The target is a NusG-like N-terminal domain-containing protein from Aurantimonadaceae. Its binding site is a broad, largely hydrophobic surface of loops and strands with charged residues at the rim. The starting design, a 65-residue minibinder, lays its second helix across this surface, with its first helix and a short strand alongside.

Target sequence: MIYGAGAEWFAVRTNPRCEDRAIVTLGARGFEAYLPKGRKLIVHHRTKKTIERTFPLLVGYVFLMMPSDPARRHWGLVRECHGVKGVLGVDGTPKALPFDEVEALQLAETENRLRFESARRQRASGRHGFKEGDDARIATGPFSGFVGQVVDADSRKAIRLLISVFGGMNEVSVPVDALDRVA

Starting binder: MDEDYEFLEKEYQKYKKKLDKALESDDDDDDDDDDEIYDKQFNVIFYQMLLDYFGPNAYFFPFFQ

Computed backbone of the complex, before any changes:
């Protein structure tokens, strides 16, 4: 695949609280920048009203796609965008991220899967039934679609899973109501 | 020169501490916002990846040499 074979994602550091601004200014210059945003549905205790909140999943950074050809990587123009502090790199050279899950995050957001179900205040529902060694699929949130192995199931509210994300194996604690069993 | 690495380390520890405290709590009676554990974990894992991948040479150059 020639068009996408060398395109890479980079981490752009933003000025404090300028993640949205950086997305706008980078986009206005024709760059493909991405800030994944989650949605949280909150049930107000007193009124029972459901309120949706949108929040950035990353603080201080946004993703930036760049073409494979170094001559087409116009870093100076990126630097000129308002809200951009710089691009992470090594020895003065921007360095691509070691993973390609950014498109998966973009798809999940477009399909409204970066949602956290707002748990109503409720009594403990009893045992969730997960145990160490079980497989579980994450149904909602930033890790939606990942399958992991349960490594700690002692908590009644959250299960610790081992998943492959961002180029490595990571333990994440996932609310029980965000998990499905893998049969 | 190490400003980005120090920033990443500080942010990682900040969110890791919040995550650890949230995981210790069993009390779910408060109708505050949903548990921020899940949101914080995305940041913690992202910062951990940056720390691992870029290491002590993670830095921001003003001029993008």
């Amino acid at each position: 695949m020639i068009y996408g074979a060398g395109a890479e994602w980079f981490a752009v550091r933003t000025n404090p609280r300028c993640e949205d601004r950086a997305i706008v200014t980078l986009g206005a210059r024709g760059f493909e920048a991405y800030l994944p945003k989650g949605r949280k549905l909150i049930v107000h205790h007193r009124t029972k009203k459901t309120i949706e909140r949108t929040f950035p999943l990353l603080v201080g950074y946004v993703f930036l796609m760049m073409p494979s050809d170094p001559a087409r990587r116009h870093w100076g123009l990126v630097r000129e965008c308002h809200g951009v502090k710089g691009v992470l790199g090594v020895d003065g050279t921007p360095k691509a991220l070691p993973f390609d899950e950014v498109e998966a995050l973009q798809l999940a957001e477009t399909e409204n899967r970066l949602r956290f179900e707002s748990a109503r205040r409720q009594r403990a529902s009893g045992r969730h039934g997960f145990k160490e060694g079980d497989d579980a699929r994450i149904a909602t949130g930033p890790f939606s679609g990942f399958v992991g192995q349960v490594v700690d199931a002692d908590s009644r509210k959250a299960i610790r899973l081992l998943i492959s994300v961002f180029g490595g194996m990571n333990e994440v604690s996932v609310p029980v109501d965000a998990l499905d069993r893998v049969a | 020169m190490d400003e980005d690495y120090e920033f990443l380390e500080k942010e990682y520890q900040k969110y890791k501490k919040k995550l650890d405290k949230a995981l210790e709590s069993d009390d779910d009676d408060d109708d505050d916002d949903d548990d921020e554990i899940y949101d914080k974990q995305f940041n913690v894992i992202f910062y951990q990846m940056l720390l691992d991948y870029f290491g002590p040479n993670a830095y921001f150059f003003p001029f993008f040499q």

Every structure and effect here is a model's prediction, and none has been checked by measurement. Each variant is made from, and compared with, the best design so far, called the template. Edited positions always belong to the binder.

## Variant 1: D27A+F46L

D27 has no lasting target contact, while F46 rests on target L58, Y61, F63 and F166. Would these edits leave predicted binding unaffected?

Result: Yes, essentially. The model cannot place this variant reliably, so the tie says little about either position. The template stays.

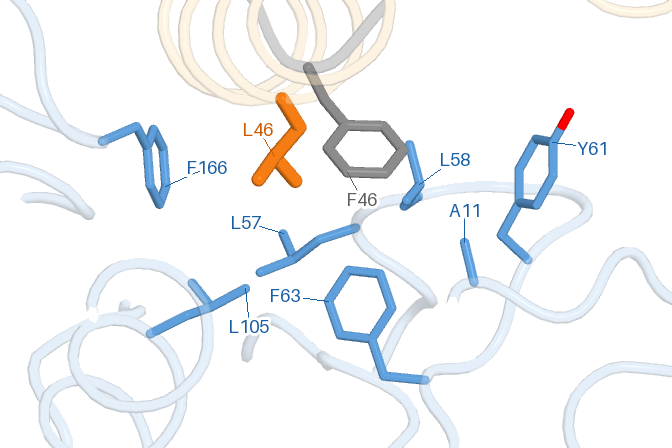
F46L near target L58, Y61, F63 and F166, with the old side chain gray, the new one orange and target residues blue. Here and below, any dashes link polar atoms that lie close in one sampled model; the text counts only contacts that most of the models share.

## Variant 2: F7Y+Q41S+L50P

F7 lies against target R13, and L50 against target Y61 and L88. Q41 touches target V172 and hydrogen-bonds to the S173 backbone. What is the predicted consequence?

Result: Decline. The pose is uncertain. Proline may disrupt the second helix, though its effect is not isolated.

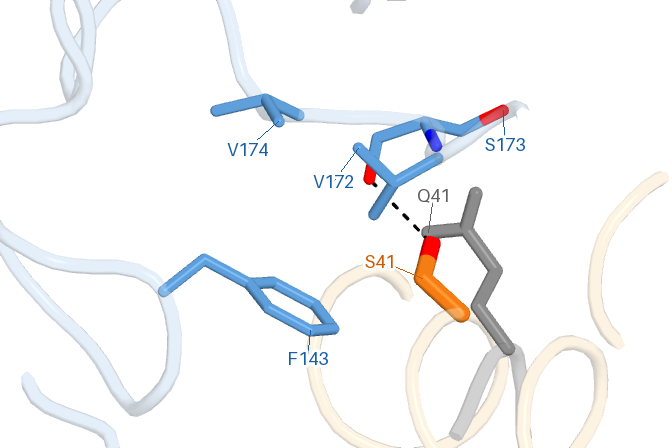
Q41S beside target F143, V172, S173 and V174.

## Variant 3: Y38W+Y53M

Y38 sits among target F116, P142, F143 and P175 and hydrogen-bonds to the T140 backbone. Y53 touches target K95 and P98 and bonds to the A96 backbone. Is this a predicted gain-of-binding variant?

Result: No, it is neutral. The pose shifts and both hydroxyl bonds vanish, but W38 keeps most of its neighbors, and M53 gains target L97 and a backbone bond to K95, perhaps compensating.

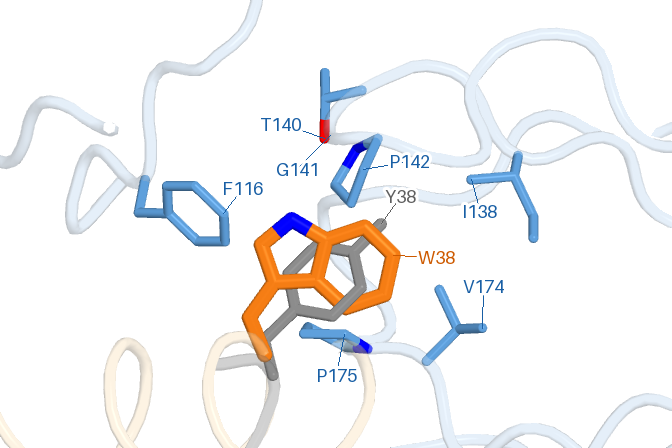
Y38W among target F116, T140, P142 and P175.

## Variant 4: D35I+Q41S

D35 only grazes target K40, while Q41 meets target V172 and S173. Is this variant predicted to bind more strongly than the template?

Result: Yes, much more strongly, and it becomes the template. I35 nestles against target K40, F116 and E117, and S41 keeps the S173 backbone bond. Isoleucine plausibly suits the phenyl ring and the carbon stems of the charged residues better than aspartate does, though the edits share the credit.

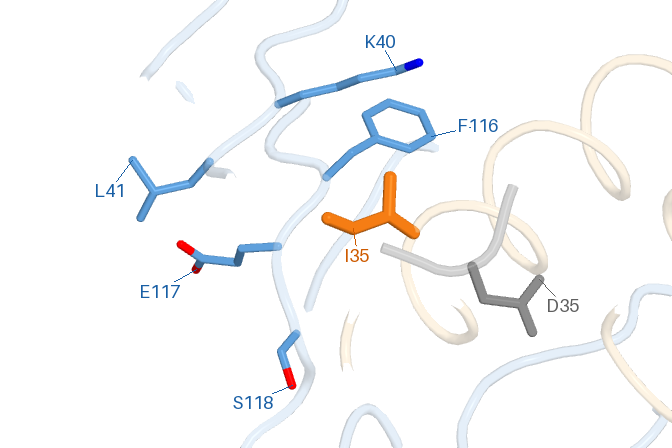
D35I beside target K40, F116 and E117.

## Variant 5: I45V+F46L

I45 touches target F143, F166, N170 and V172, next to F46 in its aromatic pocket. Do these edits make the modelled binder less effective?

Result: Yes, less effective. V45 loses target F143, and L46 loses target Y61 and F63 while picking up L57. The smaller pair probably underfills this hydrophobic patch.

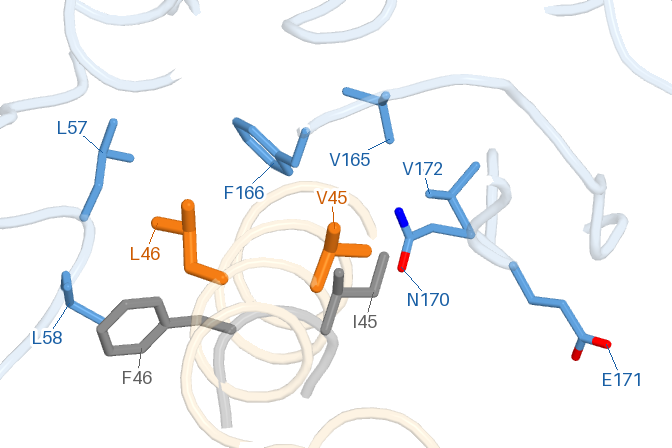
I45V+F46L near target L57, L58, F166 and V172.

## Variant 6: L19Y

L19, in the first helix, leans on target S173. Weaker or stronger: what is the prediction with tyrosine here?

Result: Much weaker. Y19 merely brushes target R160, E171 and S173, while binder A22, S25 and D33 lose their polar links to target K157. The bulky ring may push this part of the binder out of position.

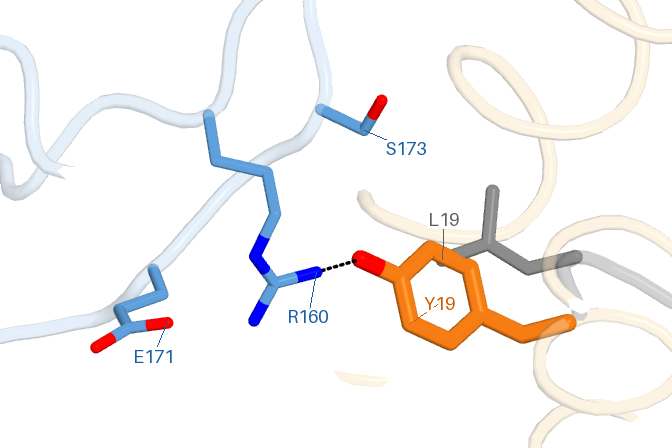
L19Y near target R160, E171 and S173.

## Variant 7: D29E+Y53F+F63Y

D29 makes no steady contact, and Y53 bonds to the target A96 backbone. Binder F63 lies among target V78, R79 and V84 to V87. Is it true that modelled binding would be unaffected?

Result: Yes, essentially. E29 stays free, F53 keeps target K95 and P98 without the bond, and Y63 disengages. The lost contacts appear dispensable here.

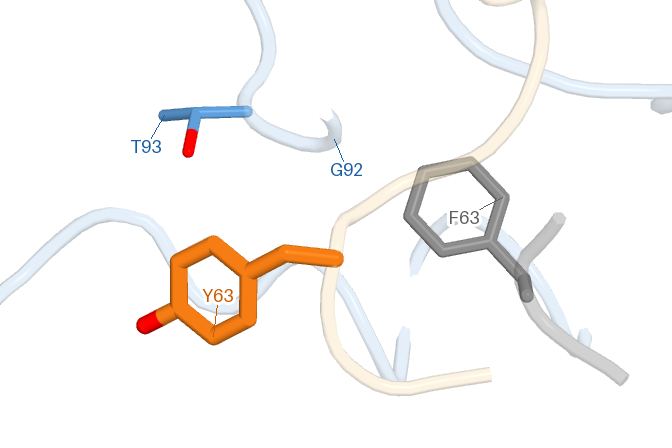
F63Y near target G92 and T93, with the old binder laid onto the new pose.

## Variant 8: D26E+F64Y

D26 skims target K157, and F64 rests on target R79. What verdict describes the expected effect on binding?

Result: None. E26 only skims target R156 and K157, and Y64 loosens from R79, consistent with conservative edits at the rim mattering little.

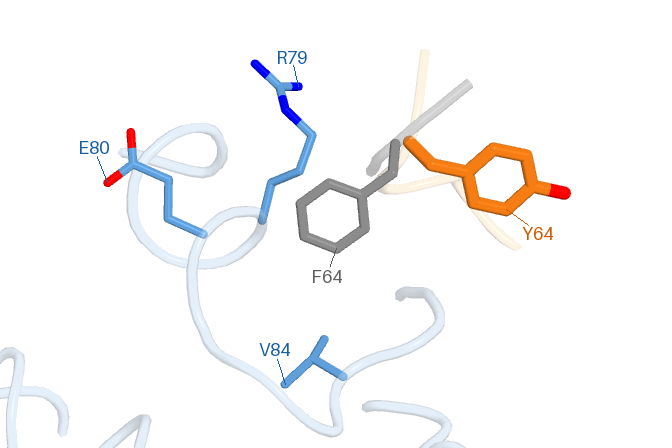
F64Y near target R79, E80 and V84.

## Variant 9: I37D+F42Y+Y53W

I37 touches target K157, S173 and P175. F42 fills a pocket of target L57, L58, L105, P142, F143 and F166, and Y53 lies by target K95 and P98. Should we expect a gain of binding?

Result: No, a large loss, with no dependable pose. A charge at 37 or a hydroxyl at 42 could be costly to bury, but the cause is unresolved.

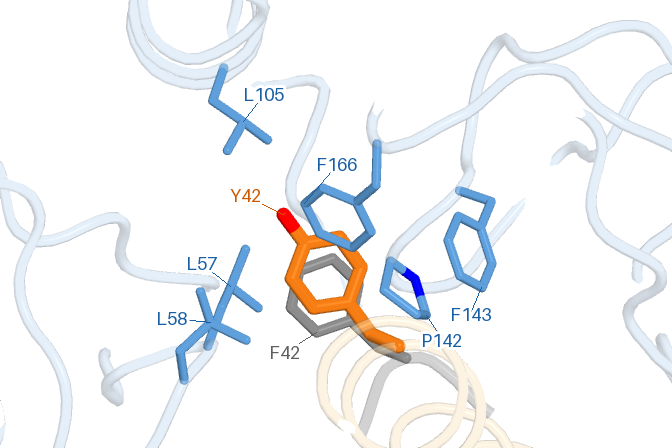
F42Y among target L57, L58, L105, P142, F143 and F166.

## Variant 10: F42A+Y53W

F42 starts in that same pocket, and Y53 against target K95 and P98. Is this variant a stronger binder in the model?

Result: No, about equivalent. The pose shifts and A42 retains only target F143, while W53 adds target L97 and bonds to the K95 and A96 backbones. These changes may offset each other. W53 alone seems unlikely to explain variant 9.

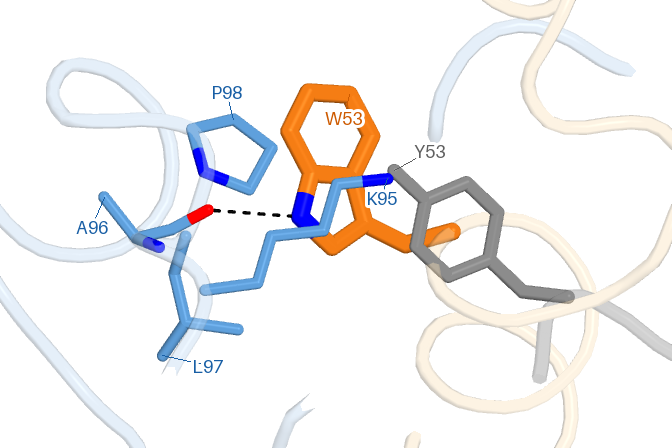
Y53W against target K95, A96, L97 and P98.

## Variant 11: Y59Q

Y59, in the binder's strand, pairs backbone to backbone with target G89. Does glutamine render the binder less effective in the prediction?

Result: No, more effective, and this becomes the template. Q59 keeps the pairing and adds a hydrogen bond to the target G92 backbone. A flexible amide likely reaches this loop more easily than a rigid ring.

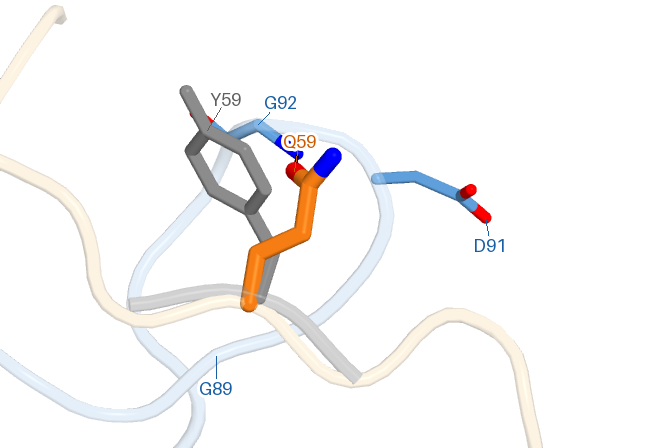
Y59Q beside target G89, D91 and G92.

## Variant 12: F54Y+F61L+F63N

F54 touches target L88 to V90, K95 and L97. F61 pairs with the target V87 backbone and touches G92 and P94, while binder F63 now rests on target R79. Is predicted binding weaker or stronger?

Result: Stronger, and all three edits carry forward. Y54 keeps its neighbors and bonds to the target K95 backbone. L61 keeps the pairing and adds target G89 and T93, while N63 lets go. The new bond and leucine's fit may both contribute.

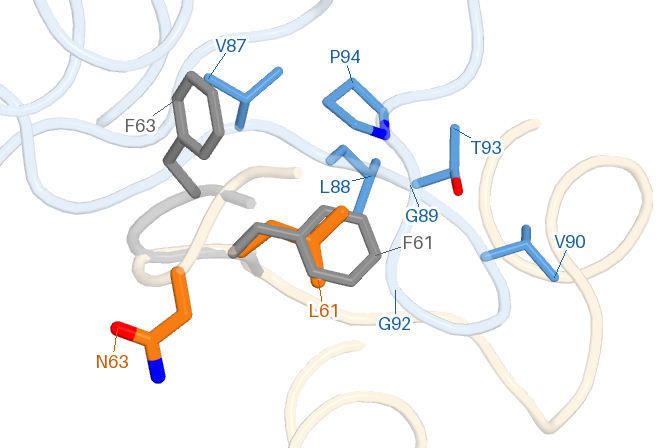
F61L+F63N near target V87, G89, G92, T93 and P94.

## Variant 13: D30Q+D34Q+N63H

D30 and N63 have no stable partners. D34 touches target P175 and sits near the like charge of target D177. Would computed binding be unaffected?

Result: Yes, essentially. Q34 replaces the repulsion with a hydrogen bond to D177, while Q30 and H63 graze target R123 and R79 respectively. Exposure to water may blunt any benefit.

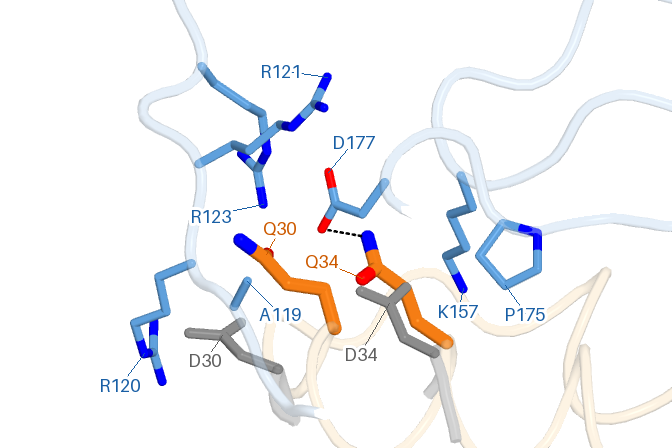
D34Q+D30Q near target R123, P175 and D177.

## Variant 14: D4E

D4 has no persistent target contact in this template. What is the predicted consequence of lengthening it?

Result: Decline, and a steep one. E4 forms a salt bridge with target R13, hydrogen-bonds to target Y61 and touches L88. Meanwhile binder Y47 loses its bond to Y61, and binder F60 loses L88. Glutamate may displace better partners, though the contacts do not clearly explain so large a drop.

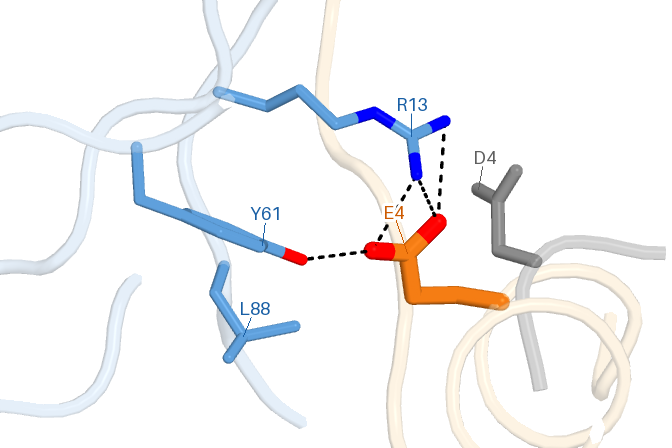
D4E beside target R13, Y61 and L88.

## Variant 15: D29S+F42L+M49F

D29 is free, F42 occupies its hydrophobic pocket, and M49 touches target P98 and F166. Should this count as a predicted gain of binding?

Result: Yes, it gains and becomes the template. S29 remains free, L42 keeps only target L57 and F143, and F49 adds target L97. Binder D34 now bonds to target S118 and A119. A smaller residue at 42 and a larger one at 49 may seat the helix better, but neither is tested alone.

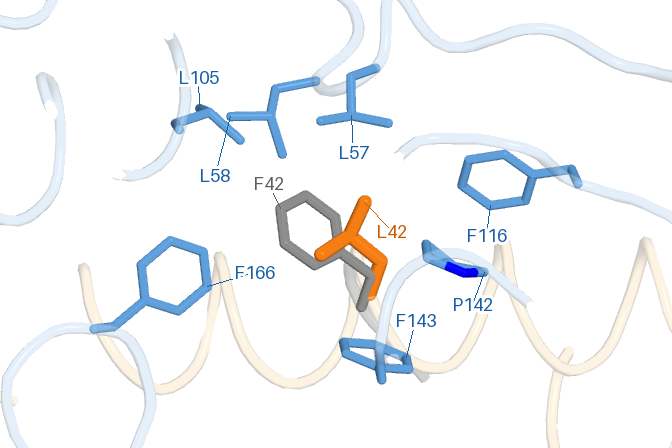
F42L among target L57, L58, F143 and F166.

## Variant 16: F46L+Y54F

F46 touches target L58, Y61 and F166, and Y54 bonds to the target K95 backbone. Is this variant expected to bind more strongly than the template?

Result: No, far more weakly. F54 keeps its neighbors but loses the bond, and L46 trades target Y61 for L57. Either loss could matter. F46L appears in two declines and one uncertain tie, but never alone.

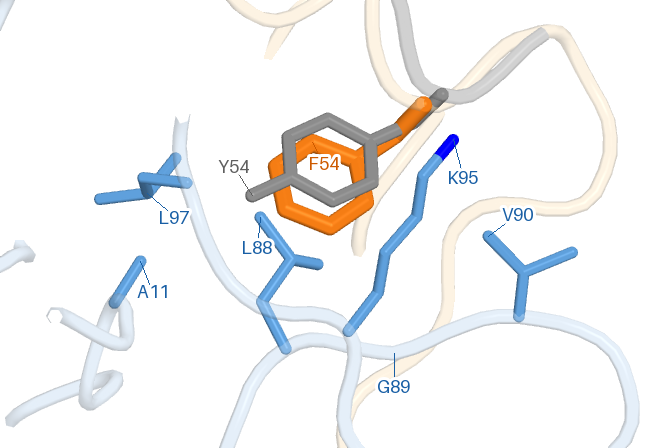
Y54F near target L88, V90, K95 and L97.

## What the predictions favor

The best design is variant 15, with a confidently modelled interface and far better predicted binding than the start. It carries D29S+D35I+Q41S+F42L+M49F+F54Y+Y59Q+F61L+F63N.

Final binder: MDEDYEFLEKEYQKYKKKLDKALESDDDSDDDDDIEIYDKSLNVIFYQFLLDYYGPNAQFLPNFQ

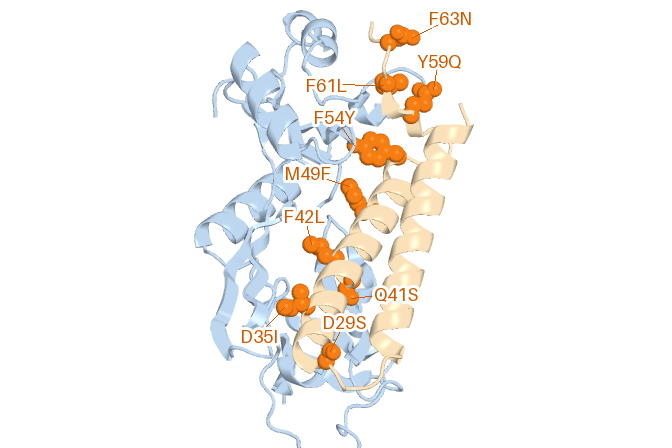
The final complex, with the target pale blue, the binder pale orange and side chains that differ from the start as orange spheres.

The predictions favor a hydrophobic face along the binder's second helix: I35 and Y38 by target F116, L42 and I45 by target F143, and aromatic F46 and F49 by target F166. Where the target offers backbone, they favor hydrogen-bonding side chains: S41 for target S173, Y54 for K95 and Q59 for the G92 loop. The binder's strand pairs with target V87 and G89, with leucine fitting at 61. Binder position 53 accepts several large side chains, and 63 needs no lasting contact.

The clearest edits to avoid are L19Y and D4E, each predicted to be very costly alone. Shrinking I45 and F46, removing the Y54 hydroxyl, placing proline at 50 and adding polarity at 37 and 42 are also suspect, though seen only in combinations.